Interviewer: The target is a bacterial methylated-DNA--protein-cysteine methyltransferase, an enzyme that repairs alkylated DNA. What makes the chosen site hard to bind?

Designer: It is chemically mixed. One helix presents acidic side chains, a strand offers backbone groups that want hydrogen-bond partners, and between them lie greasy spots built from proline, leucine and phenylalanine. A binder has to satisfy all three at once. Nothing here has been tested for binding: structures and effects alike come from a structure prediction model.

Interviewer: These are the sequences, with each chain numbered sequentially from its first residue.
Target: MDIFFKHIDSPLGQMTITANGNALLSVWFESHIIPSLHHAIFKPDHAILLQCEEQLAEYFSGNRKQFSVPLSFEGTQFQERVWQTLTTIPYGQTWHYQQLANAIDNPNACRAVGSANGKNTLSVIVPCHRVITKSGNLGGYAGGNHIKQQLLALEKQFK
Starting antibody, heavy-chain and light-chain variable domains: VH: QVQLVESGGGVVQPGRSLRLSCAASGFTGIIFGSHWVRQAPGKGLEWVAVMRGLLPFDDYVDSVKGRFTISRDNSKNTLYLQMNRLRAEDTAVYYCARALFSAVKDKDRSKMKETYVWGQGTTVTVSS VL: DIQMTQSPSSLSASVGDRVTITCRASQGIYYYLGWYQQKPGKAPKRLIYATSNLESGVPSRFSGSGSGTEFTLTISSVQPEDFVTYYCLQYLYYSRTFGGGTKVEIK

Structure prediction before any mutation:
Amino acid sequence: MDIFFKHIDSPLGQMTITANGNALLSVWFESHIIPSLHHAIFKPDHAILLQCEEQLAEYFSGNRKQFSVPLSFEGTQFQERVWQTLTTIPYGQTWHYQQLANAIDNPNACRAVGSANGKNTLSVIVPCHRVITKSGNLGGYAGGNHIKQQLLALEKQFK
Amino acid sequence: QVQLVESGGGVVQPGRSLRLSCAASGFTGIIFGSHWVRQAPGKGLEWVAVMRGLLPFDDYVDSVKGRFTISRDNSKNTLYLQMNRLRAEDTAVYYCARALFSAVKDKDRSKMKETYVWGQGTTVTVSS
Amino acid sequence: DIQMTQSPSSLSASVGDRVTITCRASQGIYYYLGWYQQKPGKAPKRLIYATSNLESGVPSRFSGSGSGTEFTLTISSVQPEDFVTYYCLQYLYYSRTFGGGTKVEIK
């Protein structure tokens, strides 16, 4: 299945977004370690990529709190459960890692949910930035904690 | 509407320091990118420094790393360039540029557009 | 660092001529290429962003094309006010590199 990509502007840096014919596959900030795109086709007019770009522009403007672009999760069964559950965390709210472990009915898996949270490839849209430590520390973000802090601040401003 | 005014240029000897200022007026919103650009006499434009986002993340062209520091004072809405250990090749007109981001429509779709506001420039001359 | 090679460094044209200026990037920059105009003693002014999009108020005689590593600014019919200097700027991610500039002179 062909993979299509484009780059888009954001206040937090230029982003790379990828899709197949049916769904969004990934969303990356410049600060992420991005997988090779040598097999991907640069297609800035692809319908899913345009939809993602529109929804992200609305999100950064404070005018969108939920995403409707089709998503495709590509990970282990455990990772996909975690990422699916992340989409249920409301805009402007945060969960602790233990709450995420409880929500997937595996309360002993707090460390493993943290690892799966950090491996999210659909930045912003799957809201891994909404998961923090019980002490209120950011805990980490694959794109850098400065991005996570700015996403949380944006959502606090517009909630 | 938004205006940027640079100041702090002058004539200095090599090895000395200067601090450039870039005061903004007519804008009180969030500024996501701040840049210094220079132009040596009879030469082209050169990007010098950027301060990214709301957090003070900065980057510099290699020739000024370790000598120049970009900073800002949000209470005065002012961007600074501290220039230490100045060299003759730092002689230039220095422009500040600040990035504004807005949602715009393109064929009825929203996207983010980056727009720069430029200052008038301030001249730095490094000579003995 | 991404280097930008702009050519020619200068050119002569008469009013009404078609002018073409090129920029080559040392690596792929997709469509993150802007074109700037600079009048003597003034700050640069952006004419074109994202390779081919005209800024508001820029005359339609200006156009941009290209992708990847090769980019072109075209002035379809040069006017008296166009005899100034032009720069390309790559802006992939936070990286910024100007081309060397092209001075367009009256013949």
């Amino acid at each position: 299945m062909d993979i299509f990509f484009k780059h888009i502007d954001s206040p937090l840096g230029q982003m790379t977004i990828t899709a197949n014919g049916n769904a969004l596959l990934s969303v990356w900030f410049e600060s992420h370690i991005i997988p090779s795109l040598h097999h991907a086709i640069f297609k800035p007019d692809h319908a899913i990529l345009l939809q993602c770009e529109e929804q992200l522009a609305e999100y950064f403007s404070g005018n969108r709190k939920q995403f409707s672009v089709p998503l495709s999760f590509e990970g282990t069964q455990f990772q996909e459960r975690v990422w699916q559950t992340l989409t249920t965390i409301p805009y402007g709210q945060t969960w602790h890692y233990q709450q995420l472990a409880n929500a997937i009915d595996n309360p002993n898996a707090c460390r493993a949910v943290g690892s799966a949270n950090g491996k999210n490839t659909l930045s912003v849209i799957v809201p891994c930035h909404r998961v923090i430590t019980k002490s209120g520390n950011l805990g980490g973000y694959a794109g850098g904690n400065h991005i996570k802090q700015q996403l949380l601040a944006l959502e606090k401003q517009f909630k | 509407q938004v205006q940027l005014v640079e100041s702090g240029g002058g004539v200095v000897q090599p090895g000395r320091s200067l601090r450039l200022s870039c005061a903004a007026s007519g804008f009180t919103g969030i500024i996501f990118g701040s840049h210094w650009v220079r132009q040596a006499p009879g030469k082209g434009l050169e990007w010098v420094a950027v301060m990214r986002g709301l957090l003070p993340f900065d980057d510099y062209v290699d020739s000024v790393k370790g000598r120049f520091t970009i900073s800002r004072d949000n209470s005065k809405n002012t961007l600074y360039l501290q220039m230490n250990r100045l060299r003759a090749e730092d002689t230039a007109v220095y422009y500040c540029a600040r990035a504004l981001f807005s949602a715009v429509k393109d064929k009825d779709r929203s996207k983010m557009k980056e727009t720069y506001v430029w200052g008038q420039g301030t001249t730095v001359t490094v000579s003995s | 660092d991404i280097q930008m090679t702009q050519s020619p460094s200068s050119l002569s044209a008469s009013v009404g001529d078609r002018v073409t200026i090129t920029c080559r990037a040392s690596q792929g920059i997709y469509y993150y290429l802007g074109w700037y105009q600079q009048k003597p003693g003034k700050a640069p002014k952006r004419l074109i962003y994202a390779t081919s999009n005209l800024e508001s108020g820029v005359p339609s005689r200006f156009s941009g094309s290209g992708s990847g590593t090769e980019f072109t600014l075209t002035i379809s019919s040069v006017q008296p006010e166009d005899f100034v200097t032009y720069y390309c700027l790559q802006y992939l991610y936070y990286s910024r590199t100007f081309g060397g500039g092209t001075k367009v002179e009256i013949k």

Designer: In the starting model, heavy-chain Arg109 and Lys111 face the acidic helix at the target's Glu54 and Glu53. Heavy-chain Phe101 and Met112 cover the nonpolar surface around Pro11. Light-chain tyrosines line the strand near His7 and Gln14. This design is the first reference.

Interviewer: Start with light-chain Tyr31Lys. What does the tyrosine do?

Designer: Its side chain hydrogen-bonds to the backbone of the target's His7 and rests against Phe42. With lysine, predicted affinity falls sharply, and the reference stays. The model offers no trustworthy placement for the variant, so new contacts can't be read. A likely reason is that a flexible, charged chain is a poor substitute for an aromatic ring beside Phe42.

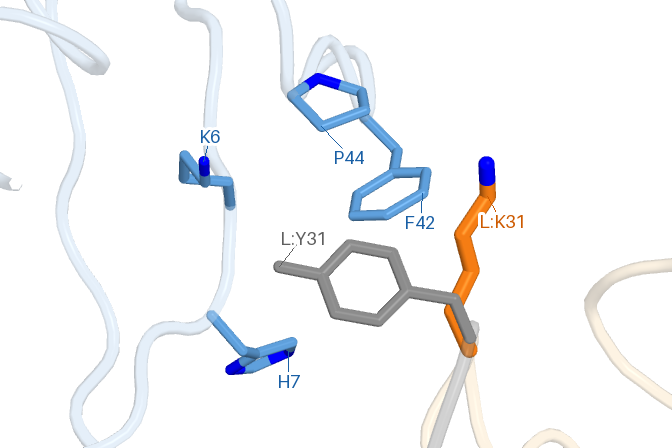
Light-chain Tyr31Lys laid onto the earlier pose, with the old side chain gray, the new one orange and the target's Lys6, His7, Phe42 and Pro44 blue. Dashes in these pictures mark polar contacts in a single prediction; only those that persist from model to model count as bonds in the text.

Interviewer: Next is light-chain Leu92Tyr. Leu92 only grazes the target's Gln14. Does a larger aromatic residue find more to hold?

Designer: The modelled interaction gets much weaker, so leucine remains. Again the predicted pose is too uncertain to interpret. Tyrosine is bulkier and more polar than leucine, and perhaps there is no room for it here.

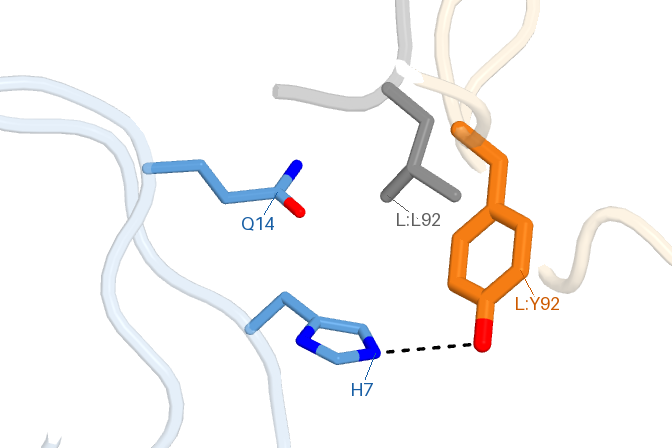
Light-chain Leu92Tyr beside the target's His7 and Gln14.

Interviewer: Heavy-chain Lys111Leu removes a charge. What is at stake?

Designer: Lys111 lies against the target's Glu53. Predicted affinity falls plainly for the variant, and lysine is kept. No reliable pose emerges, but leucine cannot offer a positive charge to an acidic neighbor, which probably matters.

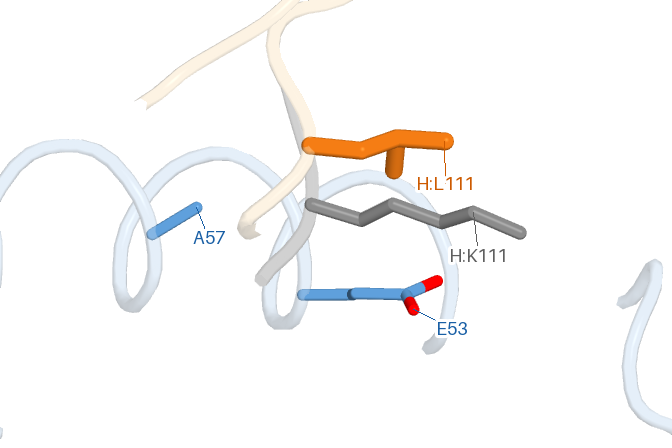
Heavy-chain Lys111Leu near the target's Glu53 and Ala57.

Interviewer: In light-chain Tyr91Leu, the original residue bonds to the target's Gln14 through its own backbone. Can the side chain be swapped freely?

Designer: Apparently not: the variant is predicted to bind less well, and the reference is unchanged. Since leucine has the same backbone groups, the listed contact doesn't explain the loss. The uncertain pose doesn't help either.

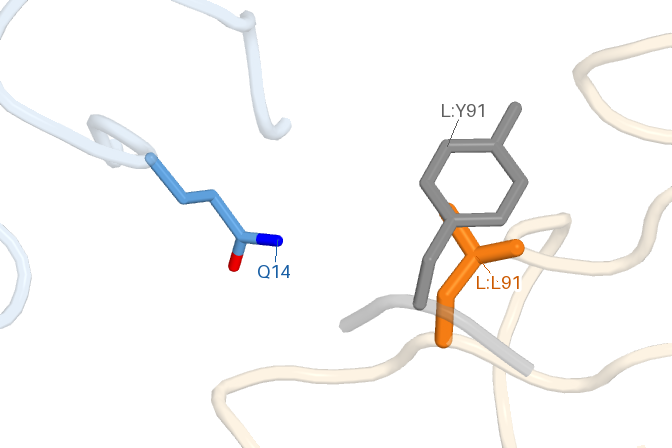
Light-chain Tyr91Leu beside the target's Gln14.

Interviewer: Now heavy-chain Arg109His. The arginine touches the target's Leu50 and forms a salt bridge with Glu54. What happens with histidine?

Designer: Predicted affinity rises by a large margin, and the variant becomes the reference. Histidine still touches Leu50 and Glu54, and it hydrogen-bonds to Glu53, though the salt bridge is gone. One inference is that a smaller, more rigid side chain suits this mixed surface better than a long one; the contacts alone don't account for so large a gain.

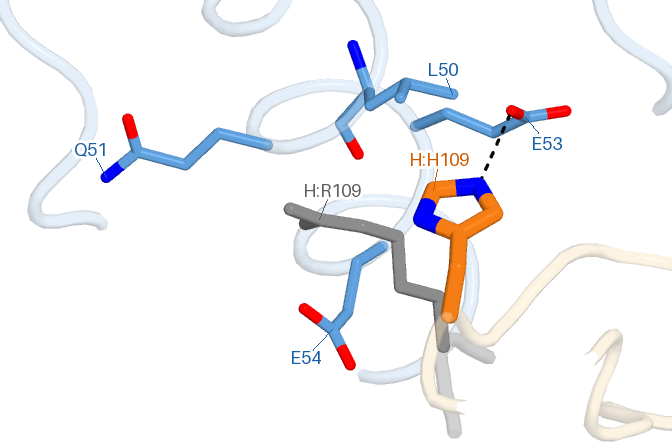
Heavy-chain Arg109His with the target's Leu50, Gln51, Glu53 and Glu54.

Interviewer: With His109 in place, light-chain Leu92Tyr comes round again. Leu92 still makes only slight contact with Gln14. Does the new background change the answer?

Designer: No. The drop in predicted affinity is again large, and Leu92 stays. The model can't settle on a placement, so excess bulk remains a plausible reason rather than an observed one.

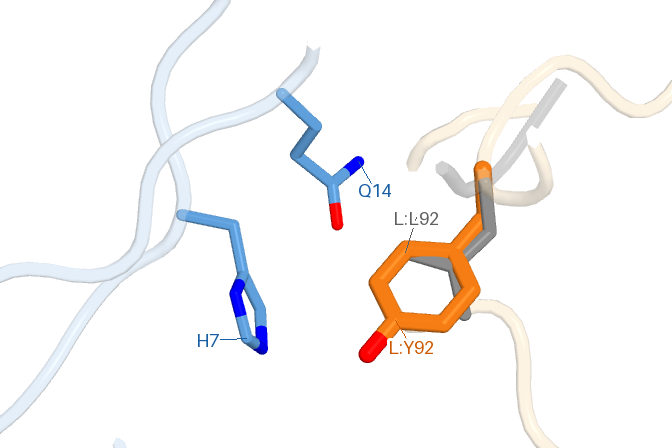
Light-chain Leu92Tyr on the His109 background, with the target's His7 and Gln14.

Interviewer: Light-chain Tyr32Lys is another tyrosine-to-lysine edit. What does Tyr32 contribute?

Designer: Its side chain hydrogen-bonds to the backbone of the target's His7, and it lies against both His7 and Gln14. The lysine variant is predicted to be far weaker, so the edit is dropped. Its pose is unreliable, but losing the aromatic surface next to His7 is a likely cost.

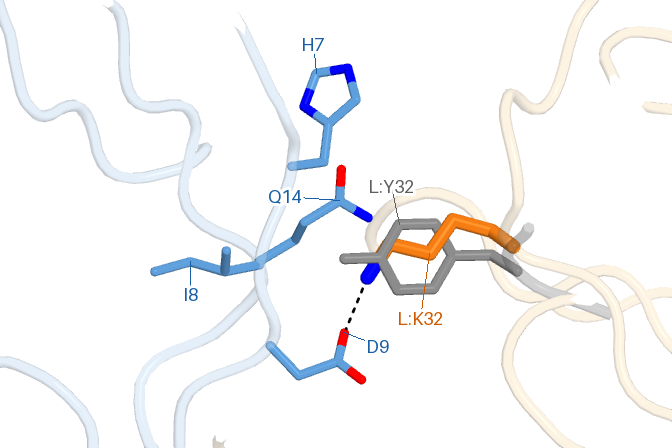
Light-chain Tyr32Lys with the target's His7, Ile8, Asp9 and Gln14.

Interviewer: Light-chain Tyr94Lys puts a positive charge near the target's Glu30, which Tyr94 touches only lightly. Does the opposite charge help?

Designer: Predicted affinity holds roughly level, and the reference keeps its tyrosine. Lysine touches Glu30 just as lightly. Opposite charges probably gain little when the contact is this slight.

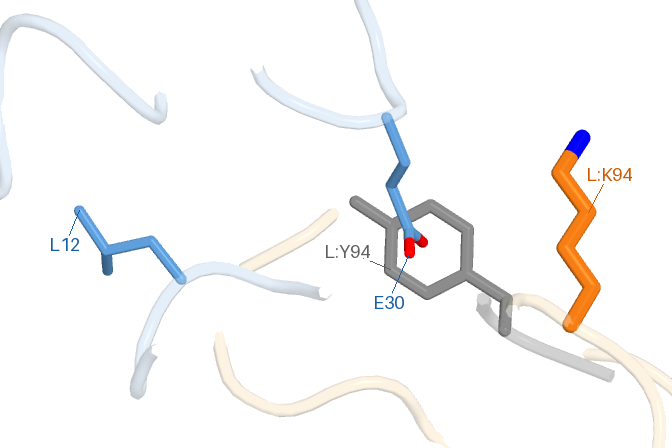
Light-chain Tyr94Lys near the target's Leu12 and Glu30.

Interviewer: Light-chain Tyr93Arg also brings a positive charge towards Glu30. What does Tyr93 do beforehand?

Designer: It sits against the target's His7 and Glu30, and its backbone hydrogen-bonds to Gln14. With arginine, the modelled interaction weakens severely, and the reference stands. No dependable pose shows where the arginine goes. Swapping an aromatic ring for a long charged chain may cost more beside His7 than Glu30 can repay.

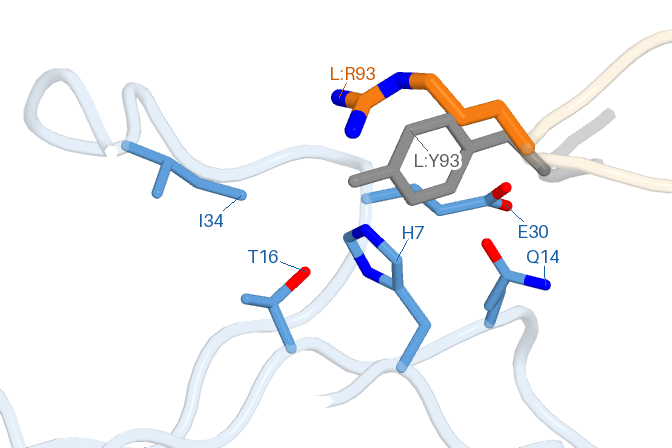
Light-chain Tyr93Arg with the target's His7, Gln14, Thr16, Glu30 and Ile34.

Interviewer: Heavy-chain Phe32Ala strips away a ring that covers the target's Pro11 and Leu12. How much does that ring matter?

Designer: Little, by this prediction: the variant comes out about even with the reference, which keeps Phe32. Ala32 has no lasting contact with the target, but heavy-chain Ile30 now touches Pro11. That replacement nonpolar contact may offset the loss.

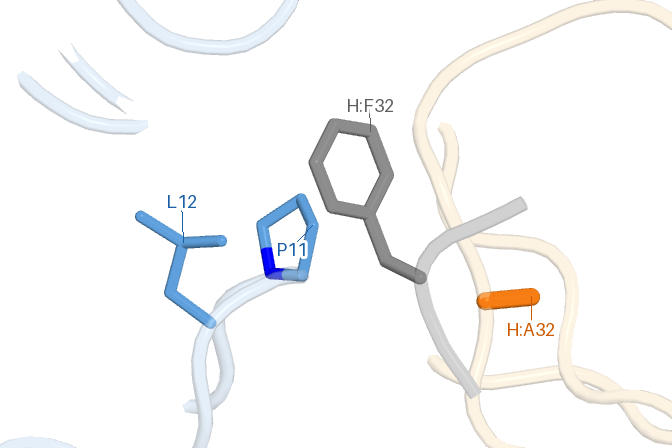
Heavy-chain Phe32Ala near the target's Pro11 and Leu12.

Interviewer: Heavy-chain Lys111Glu reverses the charge facing the target's Glu53. What follows?

Designer: Predicted affinity drops steeply, and Lys111 is retained. The variant's pose can't be trusted in detail, but two negative side chains in the same neighborhood would be expected to repel each other.

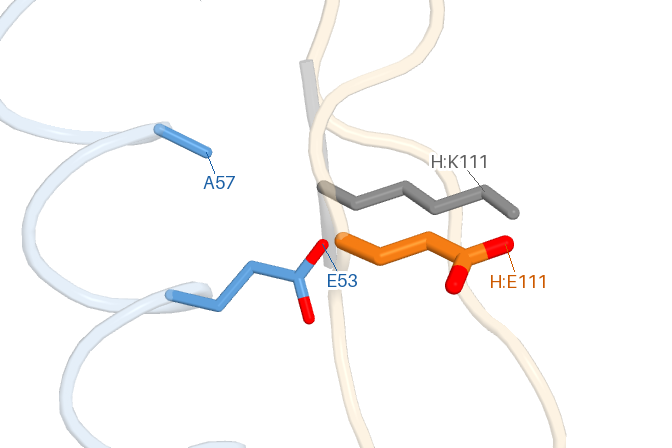
Heavy-chain Lys111Glu near the target's Glu53 and Ala57.

Interviewer: Heavy-chain Leu54Tyr is next. Leu54 rests on the target's Gln150. What does tyrosine do there?

Designer: The modelled interaction gets plainly stronger, and this variant becomes the reference, carrying both His109 and Tyr54. Tyr54 reaches the target's Leu12, Gly13 and Ile147 and hydrogen-bonds to Glu30. Light-chain Tyr94 also gains a side-chain hydrogen bond to the backbone of Glu30, while heavy-chain Leu55 lets go of His146. Tyrosine probably suits this spot because it combines a broad nonpolar ring with a polar hydroxyl.

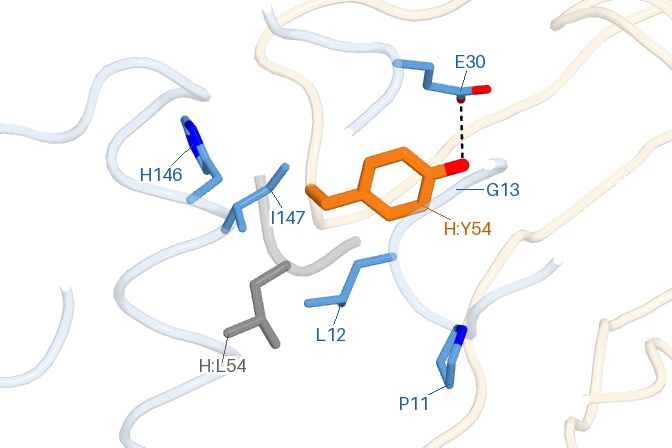
Heavy-chain Leu54Tyr, with the old binder laid onto the new pose, near the target's Pro11, Leu12, Gly13, Glu30, His146 and Ile147.

Interviewer: Light-chain Leu92Tyr returns on this newer background, where Leu92 still only brushes Gln14. Is the outcome any different?

Designer: It is the same: a large predicted loss, with leucine kept. This time there is more to see. The binder shifts, Tyr92 holds no steady contact, and two light-chain hydrogen bonds vanish, from the Tyr91 backbone to Gln14 and from Tyr94 to the backbone of Glu30. That fits the idea that the larger side chain disturbs its surroundings.

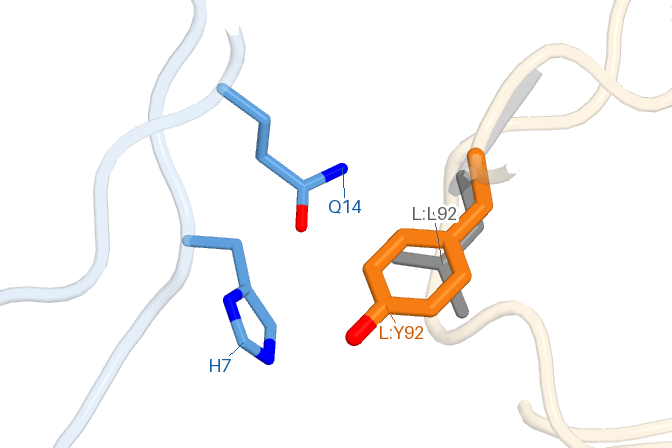
Light-chain Leu92Tyr on the His109 and Tyr54 background, with the target's His7 and Gln14.

Interviewer: Heavy-chain Lys111His offers another nitrogen-bearing side chain to the target's Glu53, which Lys111 touches. Is it an adequate stand-in?

Designer: Predicted affinity falls a long way, so lysine stays. His111 does keep contact with Glu53, and heavy-chain Ala103 gains one with Ala57. Against that, Tyr54 loses Gly13, and light-chain Tyr94 loses its bond to Glu30. Histidine is mostly uncharged at neutral pH, so the missing full positive charge is a reasonable suspect.

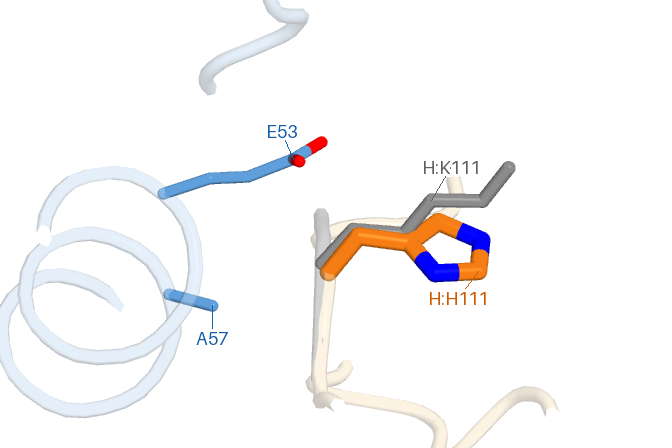
Heavy-chain Lys111His near the target's Glu53 and Ala57.

Interviewer: Heavy-chain Ser34Asp changes a residue with no steady contact with the target. Can it matter?

Designer: It does in the model, where the variant is plainly weaker and the reference holds. Asp34 makes no steady contact either. Heavy-chain Leu55 gains Ile147 and His109 gains Glu53, yet heavy-chain Glu114 ends up close to the target's Asp9, a pairing of like charges that may count against it. The contacts don't settle the matter.

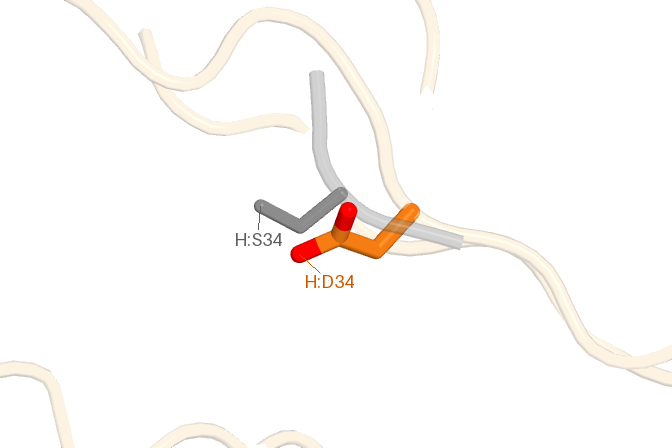
Heavy-chain Ser34Asp, where no target residue is close enough to be drawn.

Interviewer: Light-chain Tyr31Phe removes only a hydroxyl. Tyr31 uses its side chain to hydrogen-bond to the backbone of His7, and it also touches Phe42. Is the ring enough?

Designer: No, the predicted loss is large, and tyrosine remains. Phe31 still rests on Phe42, and heavy-chain Phe57 gains His146, but the bond to His7 is gone. The hydroxyl therefore seems important in its own right.

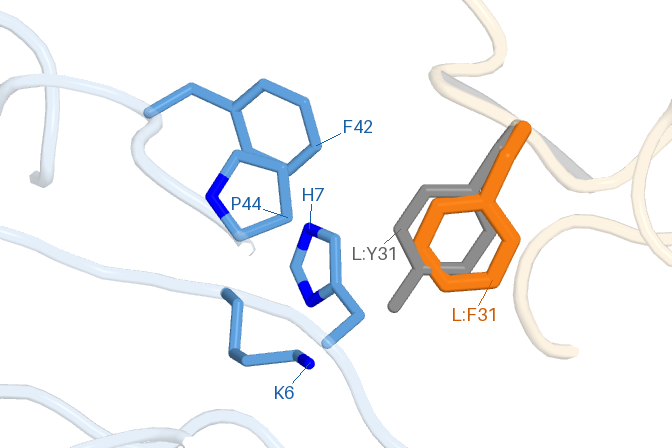
Light-chain Tyr31Phe with the target's Lys6, His7, Phe42 and Pro44.

Interviewer: Heavy-chain Tyr54Thr keeps a hydroxyl but gives up the ring. Tyr54 touches Leu12, Gly13 and Ile147 and bonds to Glu30. Does threonine suffice?

Designer: Predicted affinity falls plainly, and Tyr54 stays. Thr54 makes only slight contact with His146. Elsewhere, His109 gains Glu53 and light-chain Tyr93 gains His7, while Glu114 again sits near Asp9. Threonine is probably too small to cover the nonpolar surface that tyrosine reaches.

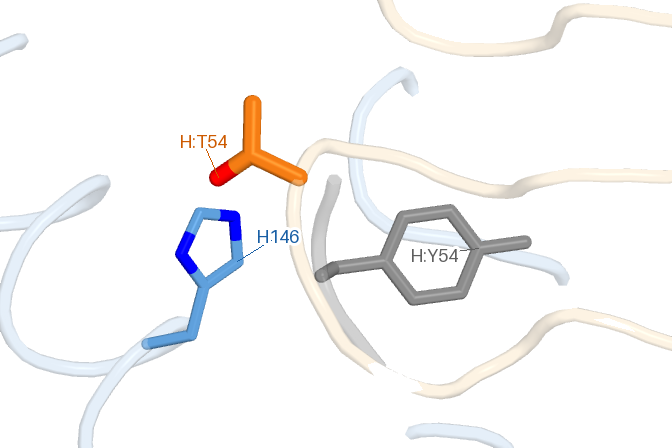
Heavy-chain Tyr54Thr, with the old binder laid onto the new pose, near the target's His146.

Interviewer: Which design stands at the end?

Designer: The one carrying heavy-chain Arg109His + Leu54Tyr. Its predicted affinity is far above the starting design's, though the modelled interface earns only moderate confidence.
Final antibody, heavy-chain and light-chain variable domains: VH: QVQLVESGGGVVQPGRSLRLSCAASGFTGIIFGSHWVRQAPGKGLEWVAVMRGYLPFDDYVDSVKGRFTISRDNSKNTLYLQMNRLRAEDTAVYYCARALFSAVKDKDHSKMKETYVWGQGTTVTVSS VL: DIQMTQSPSSLSASVGDRVTITCRASQGIYYYLGWYQQKPGKAPKRLIYATSNLESGVPSRFSGSGSGTEFTLTISSVQPEDFVTYYCLQYLYYSRTFGGGTKVEIK

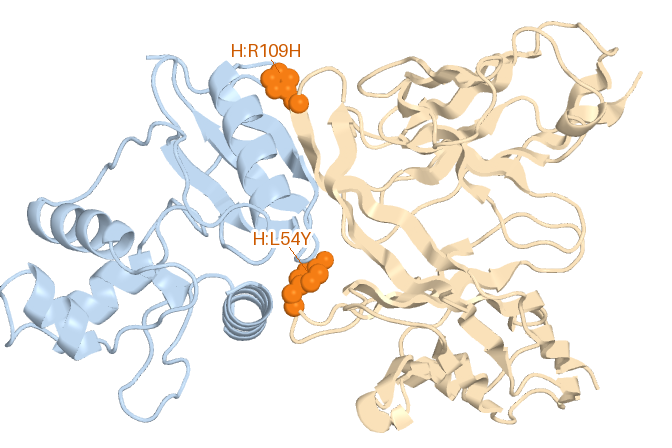
The whole final complex, with the target pale blue, the binder pale orange and the side chains that differ from the start shown as orange spheres.

Interviewer: So what does this target want from a binder?

Designer: For the acidic helix, the predictions favor a lysine at heavy-chain 111: leucine, glutamate and histidine all lose there. More positive charge isn't always better, though, since histidine beats arginine at heavy-chain 109. In the final model His109 touches Leu50, while the backbone of heavy-chain Ser110 bonds to Glu54.

At heavy-chain 54, they favor a large aromatic side chain with a polar end, able to cover Leu12, Gly13 and Ile147 and reach Glu30. Leucine and threonine both do worse.

Along the strand, the light chain wants its tyrosines. Position 31 needs both ring and hydroxyl, and lysine at 32, arginine at 93 and leucine at 91 all cost predicted affinity. Light-chain 92 should stay leucine rather than tyrosine, a result that repeats on three backgrounds.

Some positions look more forgiving. Heavy-chain Phe32 tolerates alanine, and light-chain Tyr94 tolerates lysine, but both were tried before Tyr54 arrived, and Tyr94 has since gained a bond to Glu30. Heavy-chain Phe101 and Met112 cover the nonpolar surface around Pro11 but were never varied, so their importance is only inferred from contacts.

What to avoid is negative charge facing Glu53, long charged chains in place of the strand-facing tyrosines, and extra bulk at light-chain 92. Heavy-chain Ser34Asp adds a caution: an edit that never touches the target can still weaken the predicted interaction.